The starting design was an 89-residue minibinder that laid its first helix along the helices of a bacterial four helix bundle protein.

Target sequence: MEKPFDLEERTFLFAKECRIYIQKLPKTISNIEDGKQLVRSSGSVGANYIEANEKLGEKDLSFRLKIARKEAKESKYWLRLLQELNPELK

Starting binder: NDALDPRNPLSPLSLQGIARRLRAMAFELEIDLLAYLFSRLHADDIDEVELDDDARRFIEDDEREFRRALRRFREEARRRGRDRGRDRQ

Structure prediction before any mutation:
Amino acid sequence: MEKPFDLEERTFLFAKECRIYIQKLPKTISNIEDGKQLVRSSGSVGANYIEANEKLGEKDLSFRLKIARKEAKESKYWLRLLQELNPELK
Amino acid sequence: NDALDPRNPLSPLSLQGIARRLRAMAFELEIDLLAYLFSRLHADDIDEVELDDDARRFIEDDEREFRRALRRFREEARRRGRDRGRDRQ
Repeated sequence: MEKPFDLEERTFLFAKECRIYIQKLPKTISNIEDGKQLVRSSGSVGANYIEANEKLGEKDLSFRLKIARKEAKESKYWLRLLQELNPELK
Repeated sequence: NDALDPRNPLSPLSLQGIARRLRAMAFELEIDLLAYLFSRLHADDIDEVELDDDARRFIEDDEREFRRALRRFREEARRRGRDRGRDRQ
């Protein structure tokens, strides 16, 4: 049996893991500022997914899902920046 | 064992490995959210959804996985619609 609504759990785990990742980074100016952006965007994926399921009507659901998807795309951008600027330095 | 050394950038425990995994998770979420959106949109509205090249290529290359996600969301929509339909009909 497939898990119903696994997307709610997956969005939560994504946000959680992003926060844990940020805590491991050196506290440079760019890491701090880009980390703040990632915290916001990664949390917004799940928050908008939850809003989409609030039975506000099909138009509101579509609007919230589009936002959730865009926030996932934005999270990829911040993750790429953080990844490229933080090699495994000793 | 180099694969378990978090200082080895190829290790999944490294900062590089964690970032690669998180980027993959974000893309998988993006695709599944797209499937959910498509499961609820009218056909004309689907054509208006902007797809970047990565999303289009994934749907074309892994259509079975995308259809499975889409089917799952359509089944949930039917269940939720039956609940609301009883209140209205």

Structures and outcomes here were computed rather than measured, with every effect reflecting how a prediction rated the interface.

At one end of helix 1, binder Leu15, Ile18, Ala19 and Leu22 gathered around target Tyr21. In the middle, binder Met25, Ala26 and Leu29 covered target Phe14, while binder Glu30 paired with target Arg69 and Lys76. Farther along, binder Tyr36 and Leu37 rested against target Leu65. This design was the first incumbent, the best so far on which each mutant was built and against which it was judged.

The first mutant changed Arg80 to Tyr in helix 3 and was predicted to be harmless. Neither side chain kept a steady hold on the target, so trading a positive charge for an aromatic ring apparently had little to act on. Arg80 stayed.

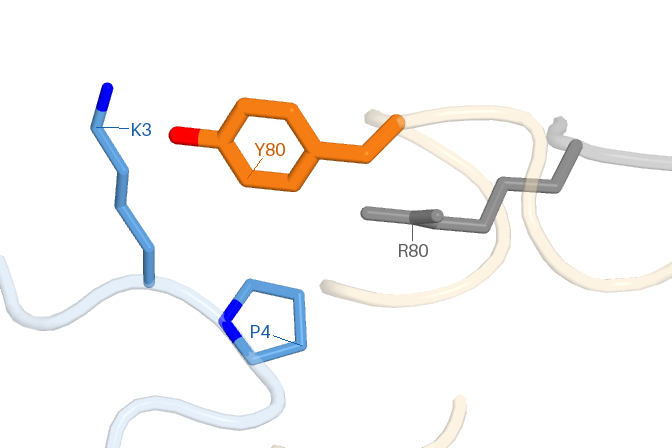
Arg80 to Tyr near target Lys3 and Pro4, with the old binder laid onto the new pose, the old side chain gray, the new one orange and target residues blue. In every panel, a dashed line is a polar contact in that particular model; the discussion ignores those that don't recur across predictions.

Glu30 to Ser, in the middle of helix 1, gave neither a predicted gain nor a loss. The glutamate had lain against target Arg69 and Lys73 and formed salt bridges with Arg69 and Lys76; serine made only a backbone hydrogen bond to Arg69. Binder Asp54 picked up target Lys76, which may have compensated, although binder Arg72 lost its bridge to target Glu2. The edit was not kept.

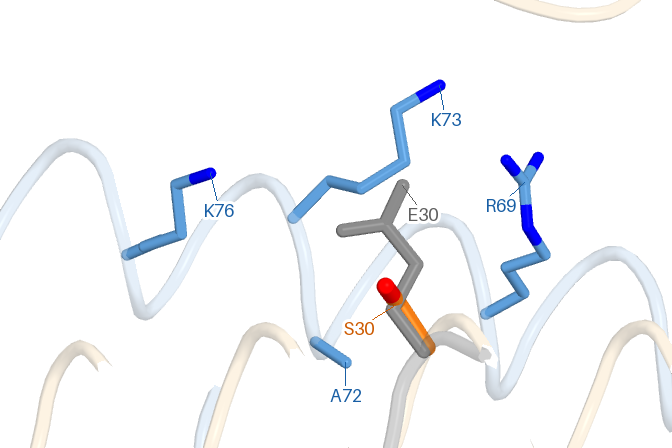
Glu30 to Ser, with target Arg69, Ala72, Lys73 and Lys76.

Gln16 to Tyr with Leu29 to Glu, both in helix 1, made a far poorer predicted binder. Gln16 had hydrogen-bonded to target Gln83, Asn86 and Glu88, and Leu29 had nestled against target Arg10, Thr11 and Phe14. The mutant could not be placed reliably, so its contacts were unknown. A bulky ring may have disrupted the hydrogen bonds, or a carboxylate may have been costly to bury beside Phe14, but the effects could not be separated. Both edits were dropped.

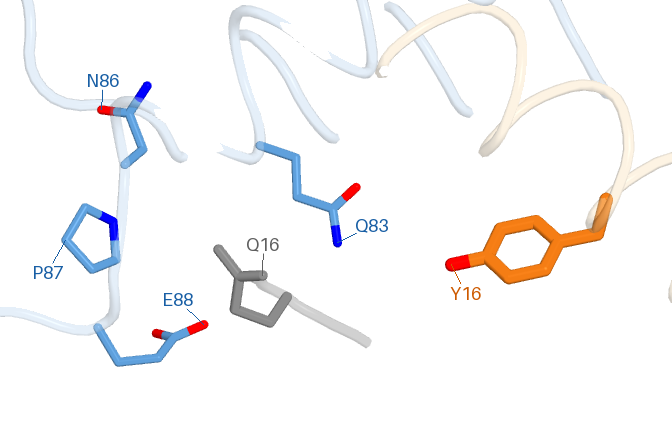
Gln16 to Tyr, with the mutant laid onto the earlier design's pose beside target Gln83, Asn86, Pro87 and Glu88.

Ala55 to Ile, in helix 2, brought a predicted gain. Both residues only grazed target Arg69, so direct contact did not explain it. Neighbouring binder Asp54 gained a salt bridge with target Lys76, and the larger side chain may have adjusted how helix 2 sat, though the same bridge had appeared with Ser30 without a net benefit. The Ile55 mutant became the incumbent.

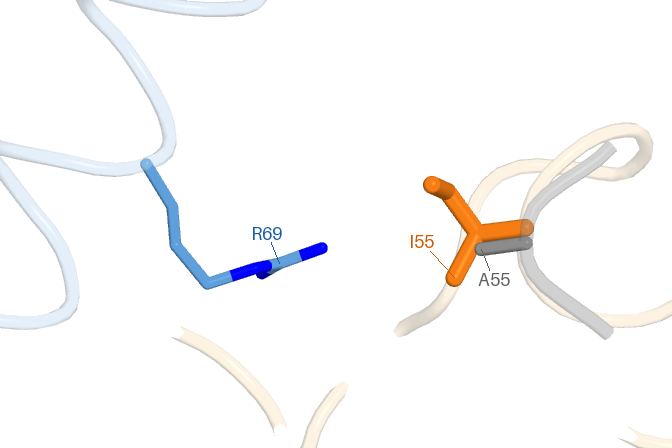
Ala55 to Ile, with target Arg69.

Arg7 to Ile and Ser14 to Asn, in the loop before helix 1, were together predicted to be tolerated. Arg7 had brushed target Glu88 and isoleucine found no lasting partner, while position 14 stayed at the fringe of Glu88. A new backbone hydrogen bond from binder Pro12 to target Lys24 brought no evident advantage, and the incumbent stood.

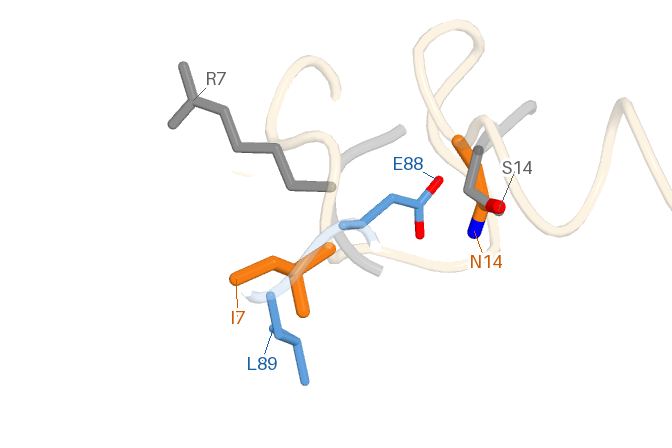
Arg7 to Ile and Ser14 to Asn, with target Glu88 and Leu89.

Ser39 to Phe in helix 1, combined with Glu50 to Asp in the following loop, made a far better predicted binder. Position 39 had no persistent target contact before or after. Glu50 had none in the incumbent either, whereas Asp50 made a backbone hydrogen bond to target Lys66. Packing also shifted, with binder Ser14 settling against target Glu88, binder Leu33 against target Tyr49, and binder Tyr36 against target Leu7. In exchange, binder Leu37 left target Lys66, and binder Arg40 and Asp52 lost their respective bridges to target Glu58 and Lys73.

The shorter acid may have let the loop approach differently, or the phenylalanine may have reseated helix 1 from within the binder. Neither was tried alone, so the credit belonged to the pair, and both were carried into the new incumbent.

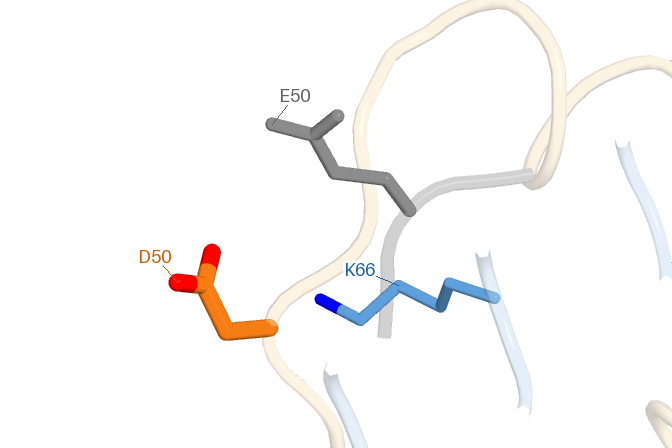
Glu50 to Asp beside target Lys66, with the old binder laid onto the new pose.

Changing Phe27 to Tyr in helix 1 was predicted to be harmless. Either ring only skimmed target Lys76, and the added hydroxyl found no partner on the target, as might be expected at the edge of an interface. Binder Leu15 gained contact with target Leu89, but the edit was not adopted.

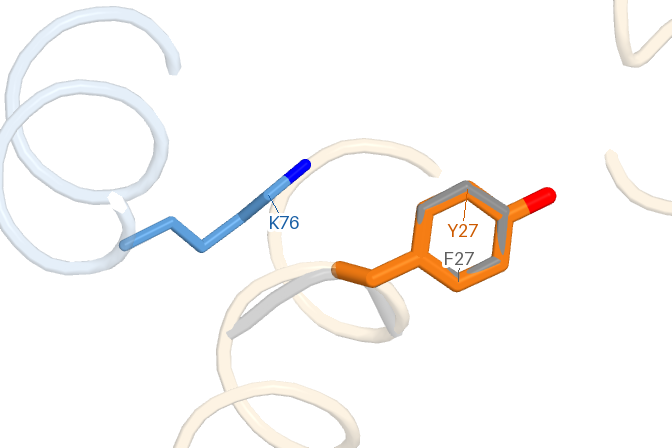
Phe27 to Tyr, with target Lys76.

Tyr36 to Phe in helix 1 and Asp54 to Trp in helix 2 together produced a large predicted loss. Phenylalanine still lay against target Leu7, Tyr49 and Leu65, but without the hydroxyl it lost the hydrogen bond to target Asn53. Tryptophan gave up the salt bridges that Asp54 by then made with target Arg69 and Lys73, and found nothing steady in return. Among other shifts, binder Asp50 lost its bond to target Lys66. The missing polar interactions were a plausible cause, though either edit could have dominated, and neither was kept.

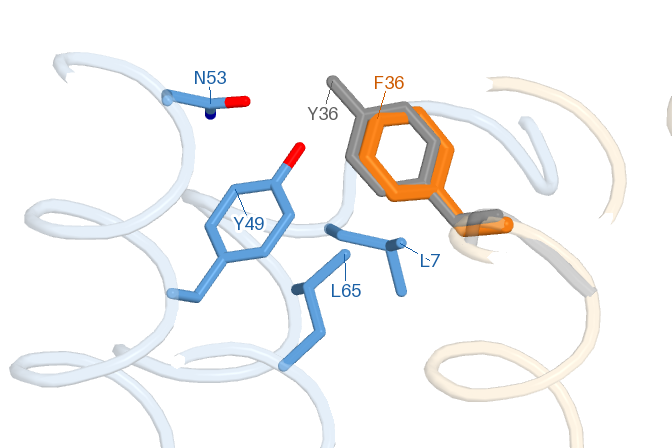
Tyr36 to Phe, with target Leu7, Tyr49, Asn53 and Leu65.

Leu29 to Val, in helix 1, left predicted binding about where it was. Leucine had fitted against target Arg10, Thr11 and Phe14, while the shorter valine only just reached target Arg10, Thr11, Val45 and Ala72. A new salt bridge from binder Glu28 to target Arg10 may have offset the looser fit. Leu29 was retained, but its full bulk seemed dispensable, suggesting that the earlier loss with Glu29 owed more to the charge or to the accompanying Tyr16.

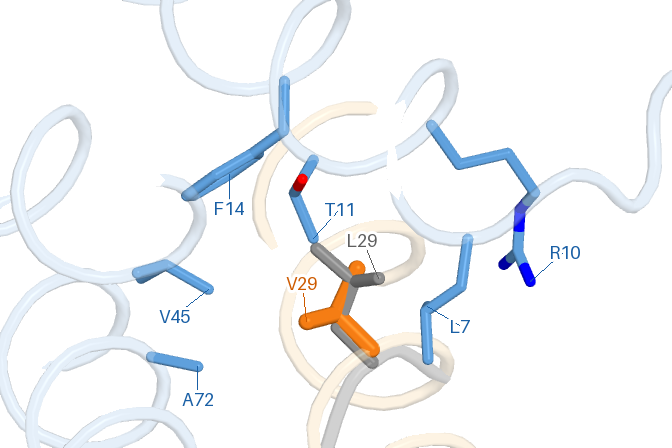
Leu29 to Val, with target Leu7, Arg10, Thr11, Phe14, Val45 and Ala72.

The mutant carrying Ile55 to Asp in helix 2 and Asp62 to His in a loop was neither a better nor a poorer predicted binder. Ile55 had come to rest on target Lys66; aspartate instead bridged to target Arg69 and Lys70, and binder Asp52 and Asp54 also engaged Lys70. Position 62 had no stable contact either way. Charge pairing on this basic surface seemed a roughly even trade for nonpolar contact, and the incumbent remained.

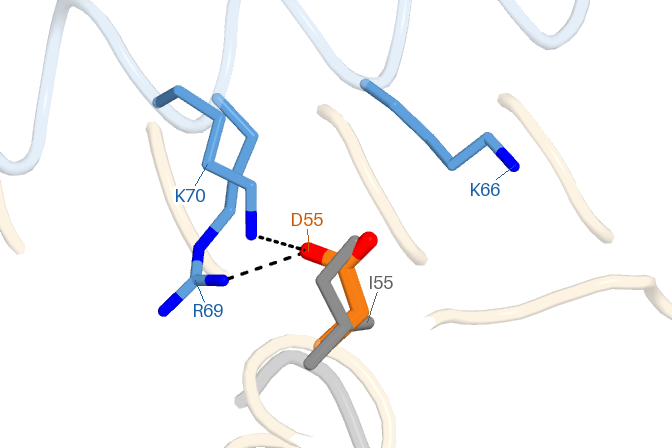
Ile55 to Asp, with target Lys66, Arg69 and Lys70.

Arg57 to Glu, a charge reversal in helix 2, was predicted to be tolerated. Neither residue engaged the target consistently, which probably explained why extra negative charge did not help. Binder Asp32 lost a salt bridge to target Lys3 at no apparent cost. Arg57 stayed.

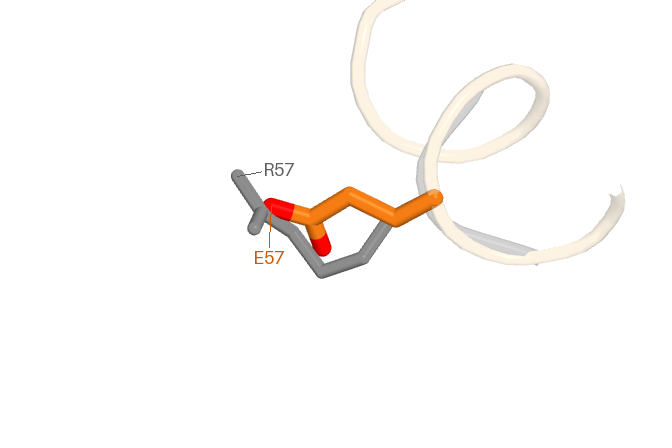
Arg57 to Glu, with no target residue close enough to be drawn.

The loop edits Arg7 to Asp and His42 to Gly came out neutral in the prediction. Position 7 only glanced off target Glu88 whichever charge it bore, and position 42 made no sustained contact with or without a side chain. Both appeared peripheral, and neither edit was carried forward.

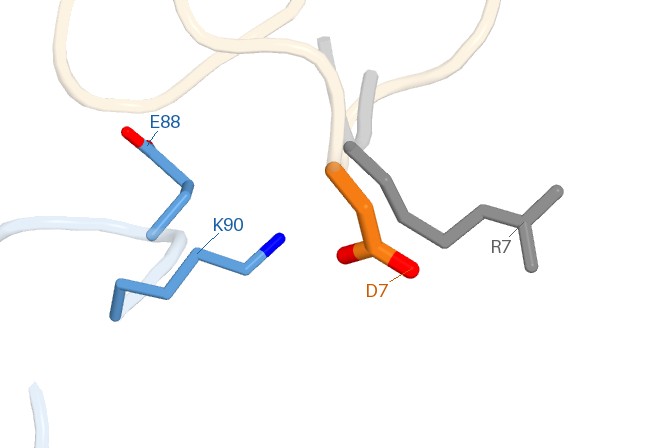
Arg7 to Asp, with target Glu88 and Lys90.

Asp32 to Asn, in helix 1, was predicted to be harmless. Removing the charge ended the salt bridges with target Lys3 and Arg10, and the amide leaned on target Phe5 instead, while binder Glu76 lost its contact with that ring. Those bridges may have been worth little, as is common where water competes for charged groups. The incumbent kept Asp32.

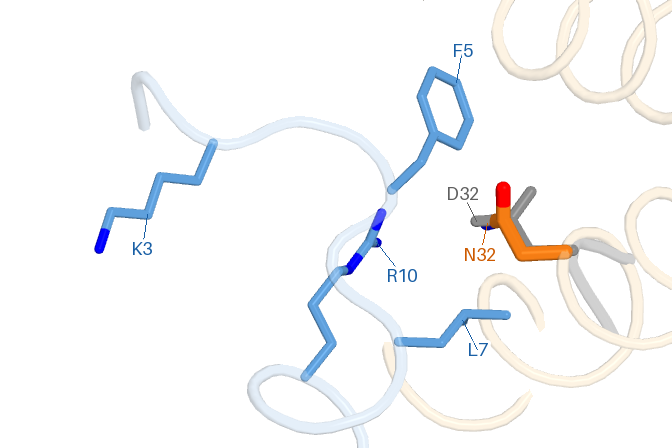
Asp32 to Asn, with target Lys3, Phe5, Leu7 and Arg10.

Glu30 to Trp was predicted to be severely damaging. In the incumbent, this helix 1 glutamate lay against target Arg69, Ala72 and Lys73 and bridged to Arg69 and Lys76. Tryptophan kept contact only with Arg69, while binder Leu33 lost that arginine and binder Ile55 moved onto it from target Lys66. Since serine had been tolerated, albeit in an earlier background, lost charge alone was an unlikely cause. More probably the indole was too bulky for the site. The edit was discarded.

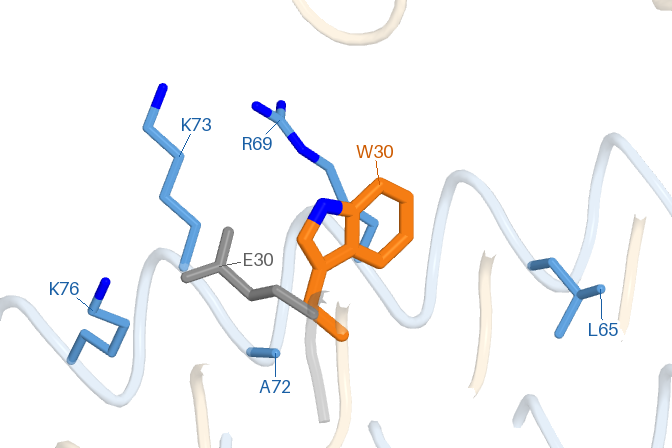
Glu30 to Trp, with target Leu65, Arg69, Ala72, Lys73 and Lys76.

Glu30 to Gln with Ile55 to Thr gave no clear predicted gain or loss. Glutamine preserved the fit against target Arg69, Ala72 and Lys73 and replaced the salt bridges with a hydrogen bond to Arg69. Threonine, on helix 2, also hydrogen-bonded to that arginine, in place of isoleucine's contact with target Lys66. The result supported the idea that size mattered more than charge at position 30. The incumbent was unchanged.

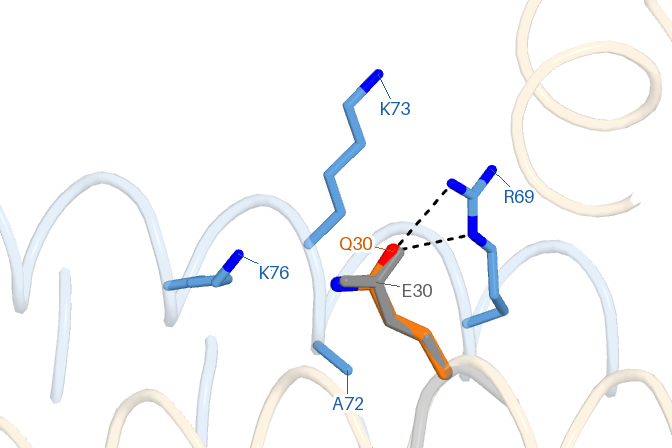
Glu30 to Gln, with target Arg69, Ala72, Lys73 and Lys76.

Arg21 to Lys, in helix 1, made an about equally good predicted binder. Lysine preserved the salt bridge with target Glu17, so either long, positive side chain appeared to serve. Arg21 was left in place.

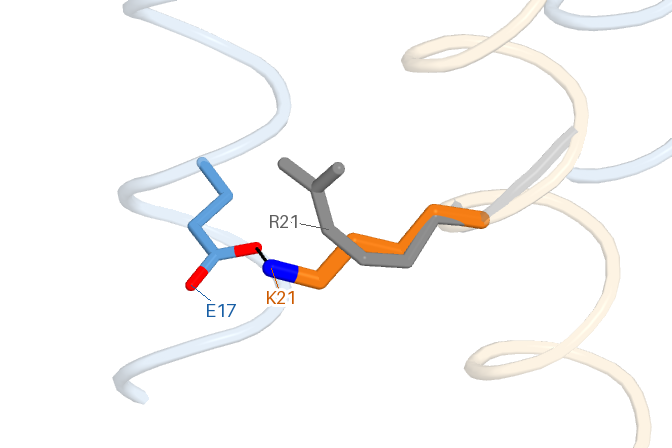
Arg21 to Lys, with target Glu17.

The best design overall carried Ser39 to Phe, Glu50 to Asp and Ala55 to Ile. It was a far better predicted binder than the start, with a confidently modelled interface.

Final binder: NDALDPRNPLSPLSLQGIARRLRAMAFELEIDLLAYLFFRLHADDIDEVDLDDDIRRFIEDDEREFRRALRRFREEARRRGRDRGRDRQ

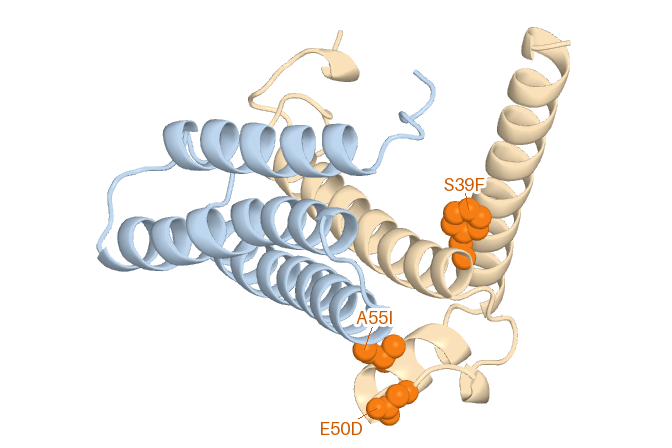
The whole final complex, with the target pale blue, the binder pale orange and the side chains that differ from the start as orange spheres.

For this target, the predictions favored a long helix with a nonpolar face and polar partners along its edges. Binder Leu15, Ile18, Ala19 and Leu22 surrounded target Tyr21, binder Met25, Ala26 and Leu29 covered target Phe14, and binder Leu33, Tyr36 and Leu37 filled the region around target Tyr49 and Leu65. Most were never edited, so their importance was inferred from the structure, though position 29 accepted valine. Binder position 21 worked with either arginine or lysine opposite target Glu17, and position 30 suited a small or flexible polar residue beside target Arg69.

The predicted gains came from outside that central face, through Ile55 and the pairing of Phe39 with Asp50, although position 55 later accepted polar residues in double mutants. Other peripheral edits made little difference. The predictions argued against a bulky aromatic at position 30, against Tyr16 combined with Glu29, and against Phe36 combined with Trp54. The cautious reading was to keep binder position 29 nonpolar and to preserve binder Gln16 for its hydrogen bonds around target Gln83, the binder Tyr36 hydroxyl for target Asn53, and an acid at binder position 54 facing target Arg69 and Lys73.